User: The target is an ANTAR domain-containing protein from Alphaproteobacteria.

Target sequence: MHDRLTEARGVLADSTLHLESLVILAARVVVGQTDDARECGDALEVLRLLDRRPLHVIAAAAFPKGGAA

Starting antibody Fv, numbered sequentially along each chain: VH: QVQLLESGGKLVKPGGSLRLSCAASGFTFSDYYMIWIRQAPGKGLEWISYINRDGSRKIYADSLMGRFTISRDNAKNSLYLQMNSLRTEDTAVYYCARHRKPGLDPDDDKLGLDHWGQGTLVTVSS VL: DIVMTQSPLSLPVTPGEPASISCRSSQSLLFSGEYNLLEWYLQKPGQSPQLLIYLASNRASGVPDRFSGSGSGTDFTLKISRVEAEDAGVYYCMQDYKAPSTFGGGTKVEIK

The two are predicted to dock like this:
């Protein structure tokens, strides 16, 4: 069973085991697939810290349809 | 033009210390993760250390046994490797390389060590 | 650490003929059903390594289309459709899935 969201959550939970490039990819998956607003906000904060881009830029890229933060 | 230039490699006795530098130009250094890789004479590549953009996260290969410290000075566009308690098996050419990060656009998901320096030779011998 | 195993260790090739290099990882490198965190590098004689392929199958900028990467999970292949003299050197795969990243042992391609 492919569960991209569960896998991405796993990477973020053990982020010290991974290079930050994979942590960025995992945070993008969470932002794009979670229905949990708090989890989405936490993943956007990970992207802001690691990518150093404004959250509205990150959110627009992650939610091209129907969802801006 | 992206350039990375390592320096500081020389002959050092076992137990000694040495600091390598990597000077970066032609790109925004502070946007990139940086990595040291080494290659013993006639041998393959060994990934040895990684540093994120602001230096808050550093990773080392277990083979270093805590003897090396990676650092960066973004104001000087410079990456460093402090090597202590050197052993003969540390003899190698040391490369610095920049690591690309994923973009926001899925079609811009670029990874990999896209630019490498020319290398600097460290020889550890009595 | 993820162990990367390459084969063959040495590959003599006649110019104009295809070449195929294998890389196998001790753990899956597939993330999110989409990203294989594997790269290929070439080190030509006397030179620094250069990136050929990232994410298992994407050619880096300036890499000729005779190079192609394929595979997923634990088994990866680099193919050169028609080898040229300038392709001689040692090829390395590298995984970026888990820290520390690890290289394969290398495959030496020689032009005969």
């Amino acid at each position: 069973m492919h569960d991209r969201l569960t896998e991405a959550r796993g990477v973020l939970a053990d982020s010290t085991l991974h290079l930050e490039s994979l942590v960025i990819l995992a945070a993008r998956v969470v932002v794009g697939q979670t229905d949990d607003a708090r989890e989405c906000g936490d993943a956007l904060e990970v992207l802001r810290l690691l990518d150093r881009r404004p959250l509205h830029v990150i959110a627009a890229a992650a939610f091209p349809k129907g969802g801006a933060a | 033009q992206v350039q990375l230039l390592e320096s500081g490699g020389k002959l050092v006795k076992p137990g000694g210390s040495l600091r390598l530098s990597c000077a970066a130009s032609g790109f925004t250094f502070s946007d990139y993760y940086m990595i040291w890789i080494r290659q013993a004479p006639g041998k393959g590549l060994e990934w040895i250390s990684y540093i994120n953009r602001d230096g808050s996260r550093k990773i080392y290969a277990d083979s270093l046994m805590g003897r090396f410290t990676i650092s960066r000075d973004n104001a000087k566009n410079s990456l460093y490797l402090q090597m202590n308690s050197l052993r003969t098996e540390d003899t190698a050419v040391y490369y610095c390389a920049r690591h690309r990060k994923p973009g926001l656009d899925p079609d811009d998901d670029k990874l990999g060590l896209d630019h490498w320096g020319q290398g600097t030779l460290v020889t550890v011998s009595s | 650490d993820i162990v990367m195993t390459q084969s063959p260790l040495s590959l003599p090739v006649t110019p104009g003929e295809p070449a195929s290099i294998s890389c196998r990882s001790s753990q899956s490198l597939l993330f999110s059903g989409e990203y294989n965190l594997l790269e290929w590098y070439l080190q030509k004689p006397g030179q620094s390594p250069q990136l050929l392929i990232y994410l298992a199958s994407n050619r880096a900028s300036g890499v000729p289309d005779r190079f192609s990467g394929s595979g997923s999970g634990t088994d990866f292949t680099l193919k050169i459709s028609r080898v040229e003299a300038e392709d001689a050197g040692v090829y390395y795969c590298m995984q970026d899935y888990k820290a520390p990243s690890t290289f394969g042992g290398g495959t030496k391609v020689e032009i005969k």

Model: All structures and outcomes here come from computational prediction, not measurement.

User: Up, down or flat: how do heavy-chain Tyr50Lys and Pro102Asp together affect predicted binding?

Model: Flat, so the starting design remains the template. In CDR-H2, Lys50 largely gives up tyrosine's contact with target Leu19. In CDR-H3, Asp102 hydrogen-bonds to target Ser21 but loses proline's packing against Ile24 and Leu25. The pose shifts, and new salt bridges to target Glu20 and Asp14 may offset the losses.

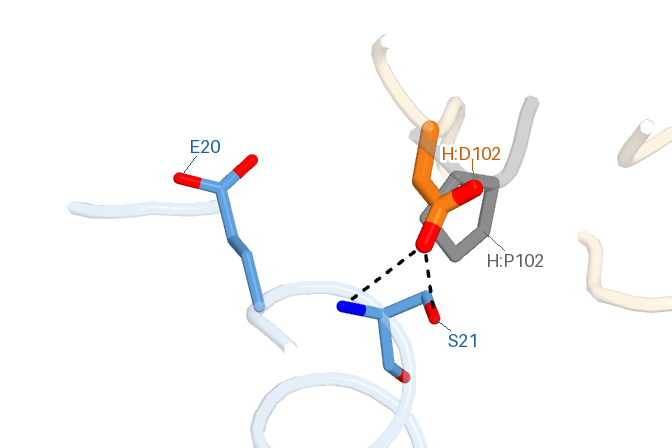
Heavy-chain Pro102Asp near target Glu20 and Ser21, with the old binder overlaid on the new pose, the old side chain gray, the new orange and target residues blue. Each close-up shows one of several predicted models, with close polar atoms joined by dashes; the text follows the consensus of the predictions, so the two can differ.

User: Gain, loss or no change from light-chain Ser32Thr?

Model: A predicted gain, and this becomes the template. In CDR-L1, Thr32 gives up serine's hydrogen bonds to target Arg4, keeps the backbone bond to Glu7 and rests against both residues. The added methyl group probably improves the fit.

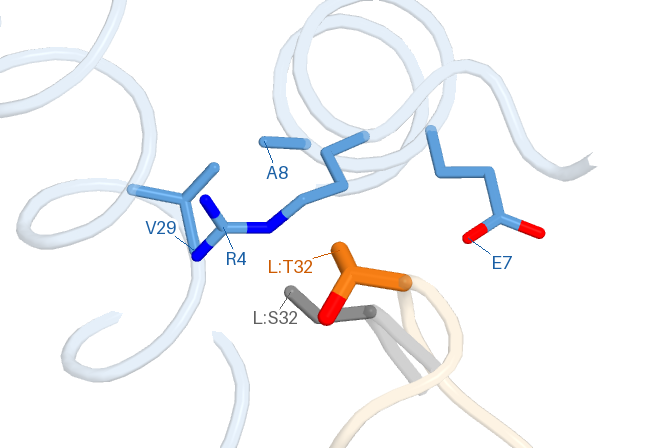
Light-chain Ser32Thr beside target Arg4, Glu7, Ala8 and Val29.

User: What is the impact of heavy-chain Asp31Glu with Leu111Phe?

Model: Predicted binding strength increases, and both replacements carry forward. Position 31 in CDR-H1 has no stable target contact either way. In CDR-H3, Leu111 only grazes target Ser21, whereas the larger Phe111 lies against Ser21 and Leu25. The ring is the likelier contributor, though the pair is not separated.

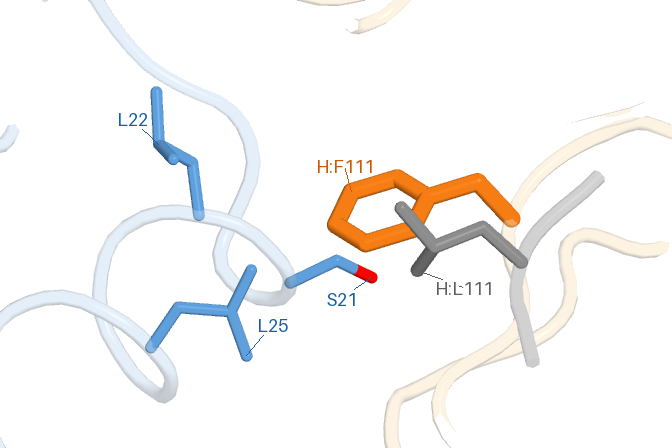
Heavy-chain Leu111Phe with target Ser21, Leu22 and Leu25.

User: Does combining heavy-chain Leu104Gly with light-chain Leu30Phe and Phe31Leu cost us anything?

Model: Yes, much of the predicted binding is lost, and no reliable pose emerges. In the template, light-chain Phe31 spans target Glu7, Ala8, Val11, Leu22, Leu25 and Ala26, while light-chain Leu30 only brushes Glu7. Heavy-chain Leu104 meets target Arg53 and Val57. Losing the broad Phe31 ring is a plausible cause, but the replacements cannot be judged individually.

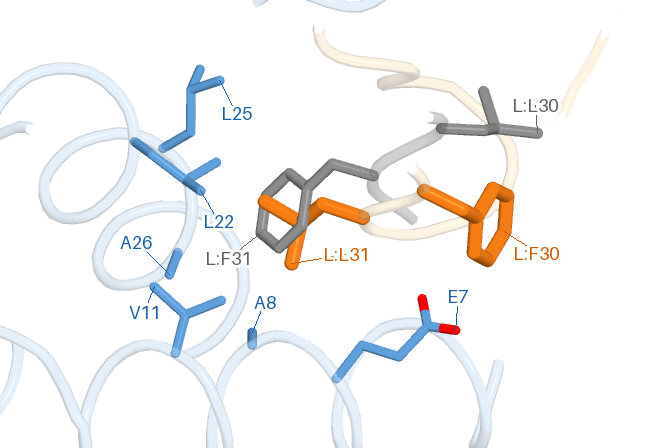
Light-chain Phe31Leu and Leu30Phe with target Glu7, Ala8, Val11, Leu22, Leu25 and Ala26.

User: Would a variant with heavy-chain Arg100Thr and Leu104Gln plus light-chain Thr32Tyr beat the template?

Model: Probably not; it is predicted to fall far short. Heavy-chain position 100 loses its backbone hydrogen bond to target Ser21, and Gln104 keeps Val57 but not Arg53. Light-chain Tyr32 reaches target Val29 and the stretch from Phe63 to Gly66, yet light-chain Glu34 loses its salt bridge to Arg4. A wider reach does not guarantee a better interface.

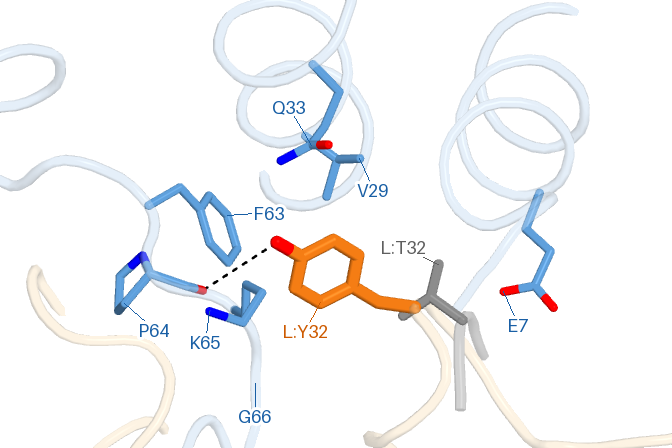
Light-chain Thr32Tyr with target Glu7, Val29, Gln33 and Phe63 through Gly66.

User: True or false: heavy-chain Tyr33Phe with light-chain Leu30Val and Leu37Val makes a weaker binder.

Model: True, it is predicted to be weaker. Heavy-chain Phe33 meets target Glu20 just as tyrosine does, and light-chain Val30 loses only a faint contact with Glu7. The clearest change is in CDR-L1, where the shorter Val37 hardly reaches target Leu22, which may account for some of the decline.

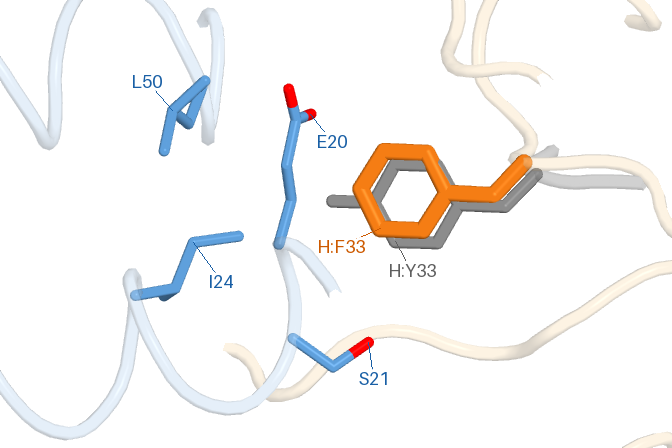
Heavy-chain Tyr33Phe near target Glu20, Ser21, Ile24 and Leu50.

User: Up, down or flat for light-chain Leu37Ile alone?

Model: Down, in the prediction. Isoleucine still contacts target Leu22, but heavy-chain Leu104 loses Val57 and light-chain Ala99 loses His18, while other contacts form. Branching nearer the backbone may disturb the fit, so shape seems to matter as well as hydrophobicity.

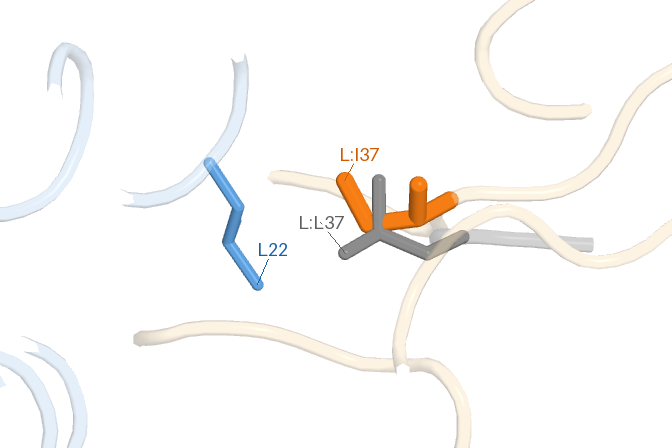
Light-chain Leu37Ile beside target Leu22.

User: Gain, loss or no change from heavy-chain Arg57Leu?

Model: A predicted loss. From CDR-H2, Arg57 hydrogen-bonds to the backbone of target Ser15, Thr16 and His18. Leucine rests against Thr16 but has no side-chain donors, so losing that network is the likely cost.

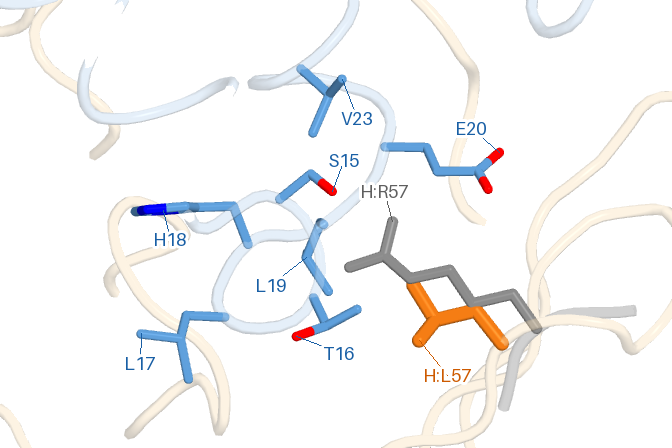
Heavy-chain Arg57Leu with target Ser15 through Glu20 and Val23.

User: What is the impact of heavy-chain Tyr50Phe?

Model: Predicted binding strength decreases. Both rings sit against target Leu19, so the contacts do not explain it. The hydroxyl is the only chemical difference, which suggests that it contributes.

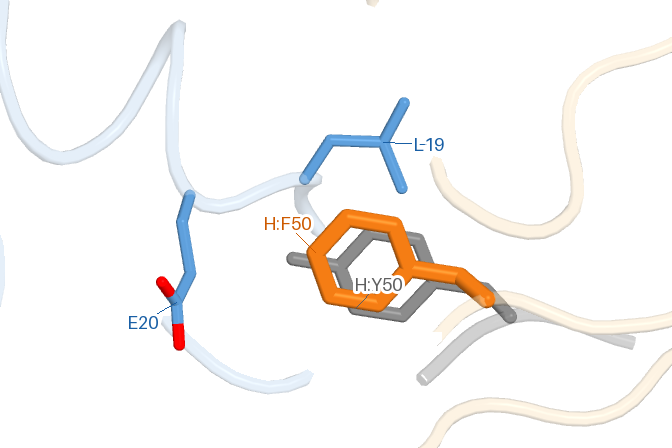
Heavy-chain Tyr50Phe beside target Leu19 and Glu20.

User: Does heavy-chain Tyr50Val with His99Gln cost us anything?

Model: Yes, predicted binding falls sharply. Val50 scarcely reaches target Leu19, and Gln99 in CDR-H3 loses histidine's light contacts with Leu19 and Ser21. Heavy-chain Asn52 also lets go of target Glu20, and heavy-chain Asp54 loses its salt bridge to Arg52. New CDR-H3 contacts with target Arg53 and Pro54 apparently cannot compensate.

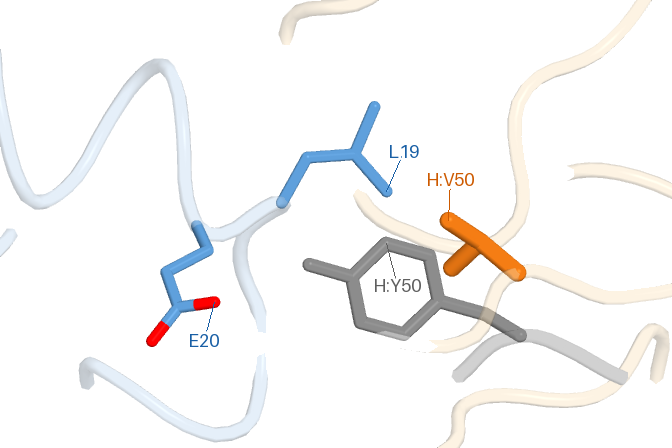
Heavy-chain Tyr50Val beside target Leu19 and Glu20.

User: Would heavy-chain Lys101Gly, Leu104Thr and Asp105Phe together beat the template?

Model: Most likely yes, by the prediction, and this variant becomes the template. Within CDR-H3, Gly101 forfeits the salt bridge to target Asp51, Thr104 loses Arg53 and Val57, and position 105 has no stable contact before or after.

The gains lie elsewhere. Heavy-chain Arg53 pairs with target Glu20, the backbone of heavy-chain Pro102 bonds to Ser21, and heavy-chain Asp108 takes over from Asp109 in pairing with Arg28. The loop probably settles differently, though no single replacement can be credited.

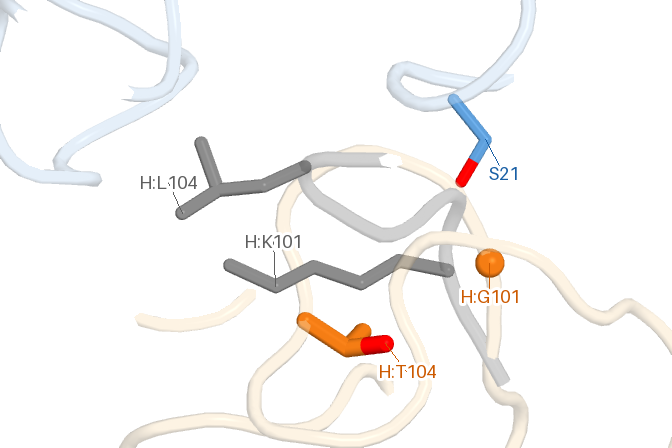
Heavy-chain Leu104Thr and Lys101Gly with target Ser21, the old binder overlaid on the new pose.

User: True or false: heavy-chain Gly103Met makes a weaker binder.

Model: True, it is predicted to be much weaker. Gly103 skims target Ile24, Arg28 and Asp51, and methionine makes only glancing contacts too. Heavy-chain Pro102 loses its bond to Ser21, and the Arg28 salt bridge reverts to heavy-chain Asp109. The new loop arrangement may depend on glycine's small size or flexibility.

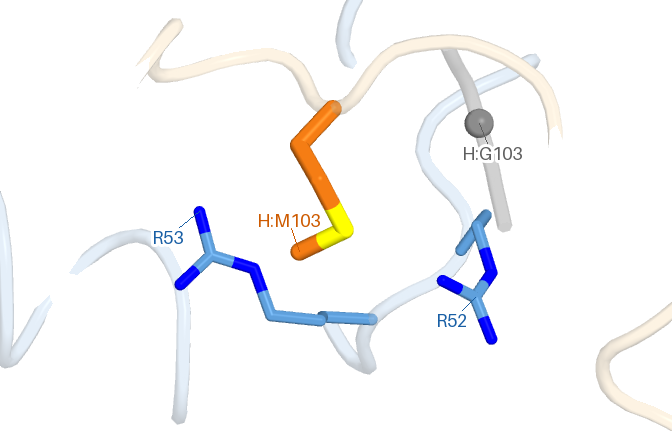
Heavy-chain Gly103Met near target Arg52 and Arg53, the old binder overlaid on the new pose.

User: Up, down or flat for heavy-chain Tyr50Gln with light-chain Phe31Ser and Tyr97Glu?

Model: Far down in the prediction, with no dependable pose. In the template, heavy-chain Tyr50 contacts target Leu19 and now also hydrogen-bonds to the Glu20 backbone. Light-chain Phe31 covers its broad patch, and Tyr97 in CDR-L3 lies against His18 and Leu22. Making them all polar probably removes too much hydrophobic packing.

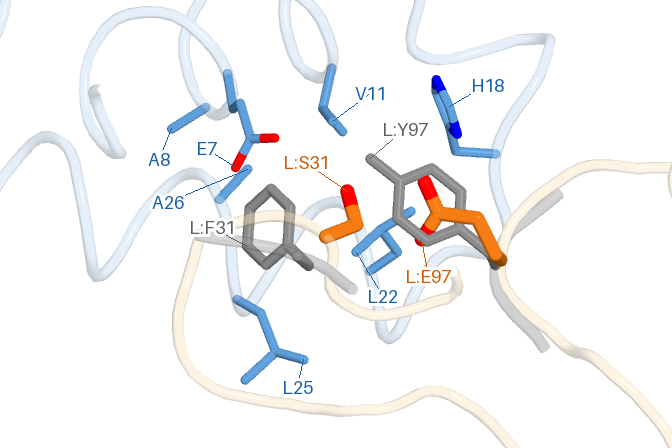
Light-chain Phe31Ser and Tyr97Glu with target Glu7, Ala8, Val11, His18, Leu22, Leu25 and Ala26.

User: Gain, loss or no change from heavy-chain Arg53Leu with light-chain Thr32Ser?

Model: No real change is predicted, so the template stays. Heavy-chain Leu53 loses the salt bridge to target Glu20 and the bond to the Leu50 backbone. Light-chain Ser32 trades packing against Arg4 for a hydrogen bond, and light-chain Phe31 gains Val29. Since threonine wins on its own earlier, opposing effects may be cancelling here.

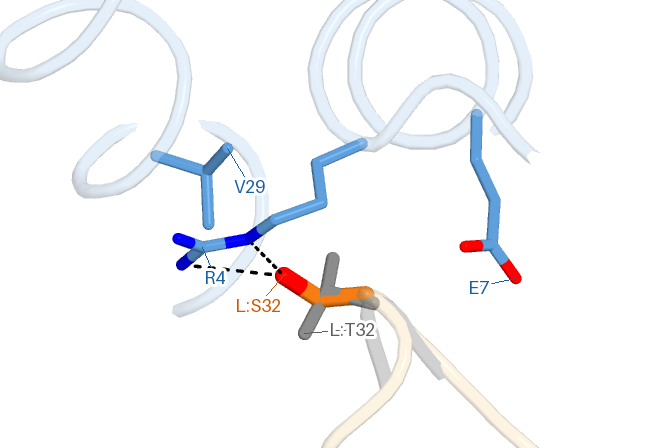
Light-chain Thr32Ser with target Arg4, Glu7 and Val29.

User: What is the impact of light-chain Leu30Val with Phe31Ala?

Model: Predicted binding strength decreases. Position 30 only brushes target Glu7 either way, but Ala31 retains just Leu22 from the ring's whole patch. Light-chain Thr32 picks up target Ala8, Leu25 and Ala26 while leaving Arg4, apparently an incomplete substitute.

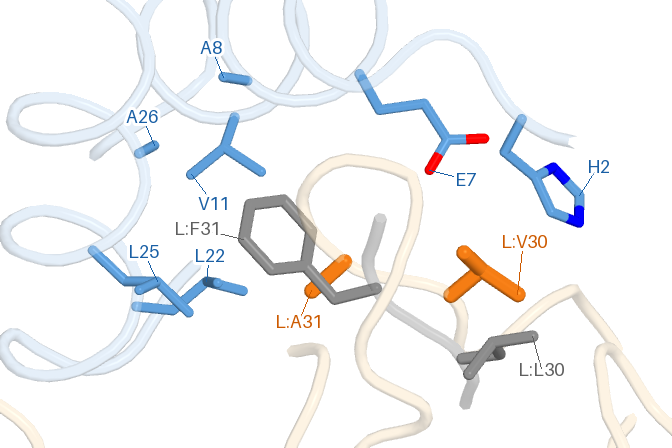
Light-chain Phe31Ala and Leu30Val with target His2, Glu7, Ala8, Val11, Leu22, Leu25 and Ala26.

User: Does heavy-chain Tyr50Leu with Phe111Thr cost us anything?

Model: Yes, a large loss is predicted. Leu50 keeps target Leu19 but cannot hydrogen-bond to the Glu20 backbone. Thr111 loses Leu25 and hardly meets Ser21. Both changes fit the earlier hints that these sites suit aromatic side chains, though their shares are unknown.

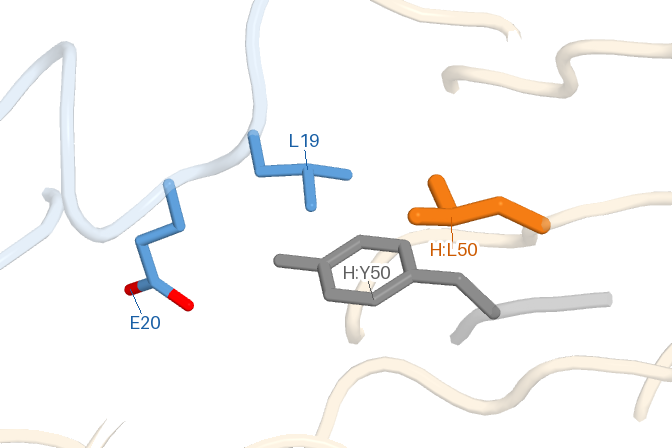
Heavy-chain Tyr50Leu beside target Leu19 and Glu20.

User: Would heavy-chain Gly103Lys beat the template?

Model: Probably not; it is predicted to fall short. Lysine only skims target Asp51 and Arg53, forming no salt bridge. As with methionine, heavy-chain Pro102 loses its bond to Ser21, and here heavy-chain Arg53 also loses its pairing with Glu20. Again, a long side chain seems to upset the loop.

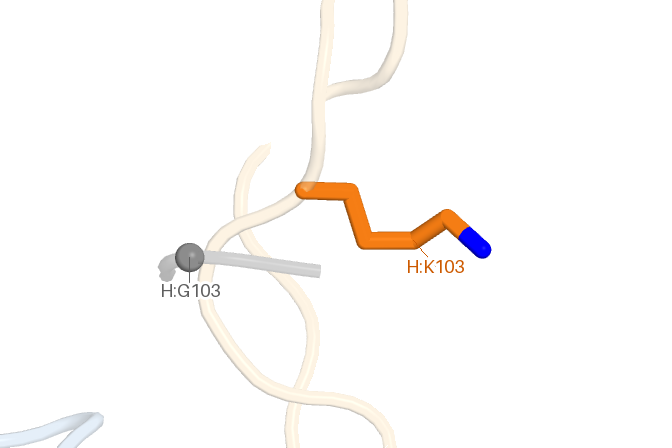
Heavy-chain Gly103Lys, the old binder overlaid on the new pose, with no target residue near enough to draw.

User: True or false: light-chain Thr32Asp with Leu37Ala makes a weaker binder.

Model: True, it is predicted to be weaker. Asp32 forms a salt bridge to target Arg4, but light-chain Glu34 loses its own, so the pairing merely moves. Ala37 no longer reaches target Leu22, a plausible cost given the other replacements there.

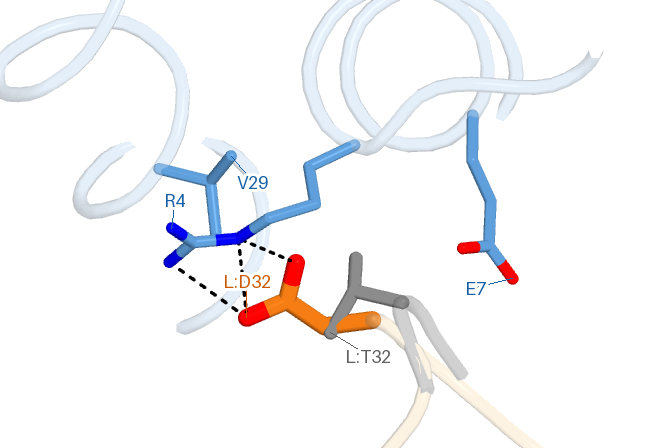
Light-chain Thr32Asp with target Arg4, Glu7 and Val29.

User: Which design is best overall?

Model: The one carrying heavy-chain Asp31Glu, Lys101Gly, Leu104Thr, Asp105Phe and Leu111Phe with light-chain Ser32Thr. It is predicted to bind far better than the start, with a confidently modelled interface.

Final sequence: VH: QVQLLESGGKLVKPGGSLRLSCAASGFTFSEYYMIWIRQAPGKGLEWISYINRDGSRKIYADSLMGRFTISRDNAKNSLYLQMNSLRTEDTAVYYCARHRGPGTFPDDDKFGLDHWGQGTLVTVSS VL: DIVMTQSPLSLPVTPGEPASISCRSSQSLLFTGEYNLLEWYLQKPGQSPQLLIYLASNRASGVPDRFSGSGSGTDFTLKISRVEAEDAGVYYCMQDYKAPSTFGGGTKVEIK

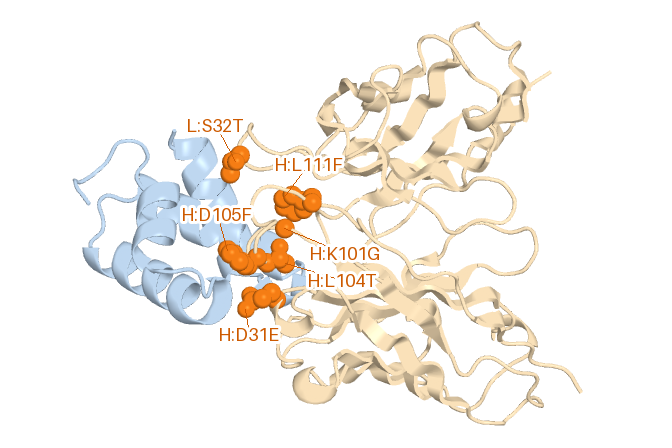
The final complex, with the target pale blue, the binder pale orange and side chains that differ from the start as orange spheres.

User: What does this target want from a binder?

Model: The predictions favor well-fitted hydrophobic cover around target Leu22 and Leu25, supplied by light-chain Phe31, Leu37 and Tyr97 and heavy-chain Pro102 and Phe111. Beside target Leu19 and Glu20, they favor heavy-chain Tyr50, with both ring and hydroxyl.

Around that core, they favor hydrogen-bond donors from heavy-chain Arg57 for the target backbone at Ser15, Thr16 and His18, and a compact light-chain Thr32 beside Arg4 and Glu7. In the best design, light-chain Glu34 and heavy-chain Asp108 offer negative charges to target Arg4 and Arg28, while heavy-chain Arg53 appears more replaceable.

They disfavor long side chains in place of heavy-chain Gly103, smaller or differently branched residues at light-chain 37, and variants that strip the aromatic rings from the core. A new salt bridge or a wider reach is not favored when it displaces contacts already there.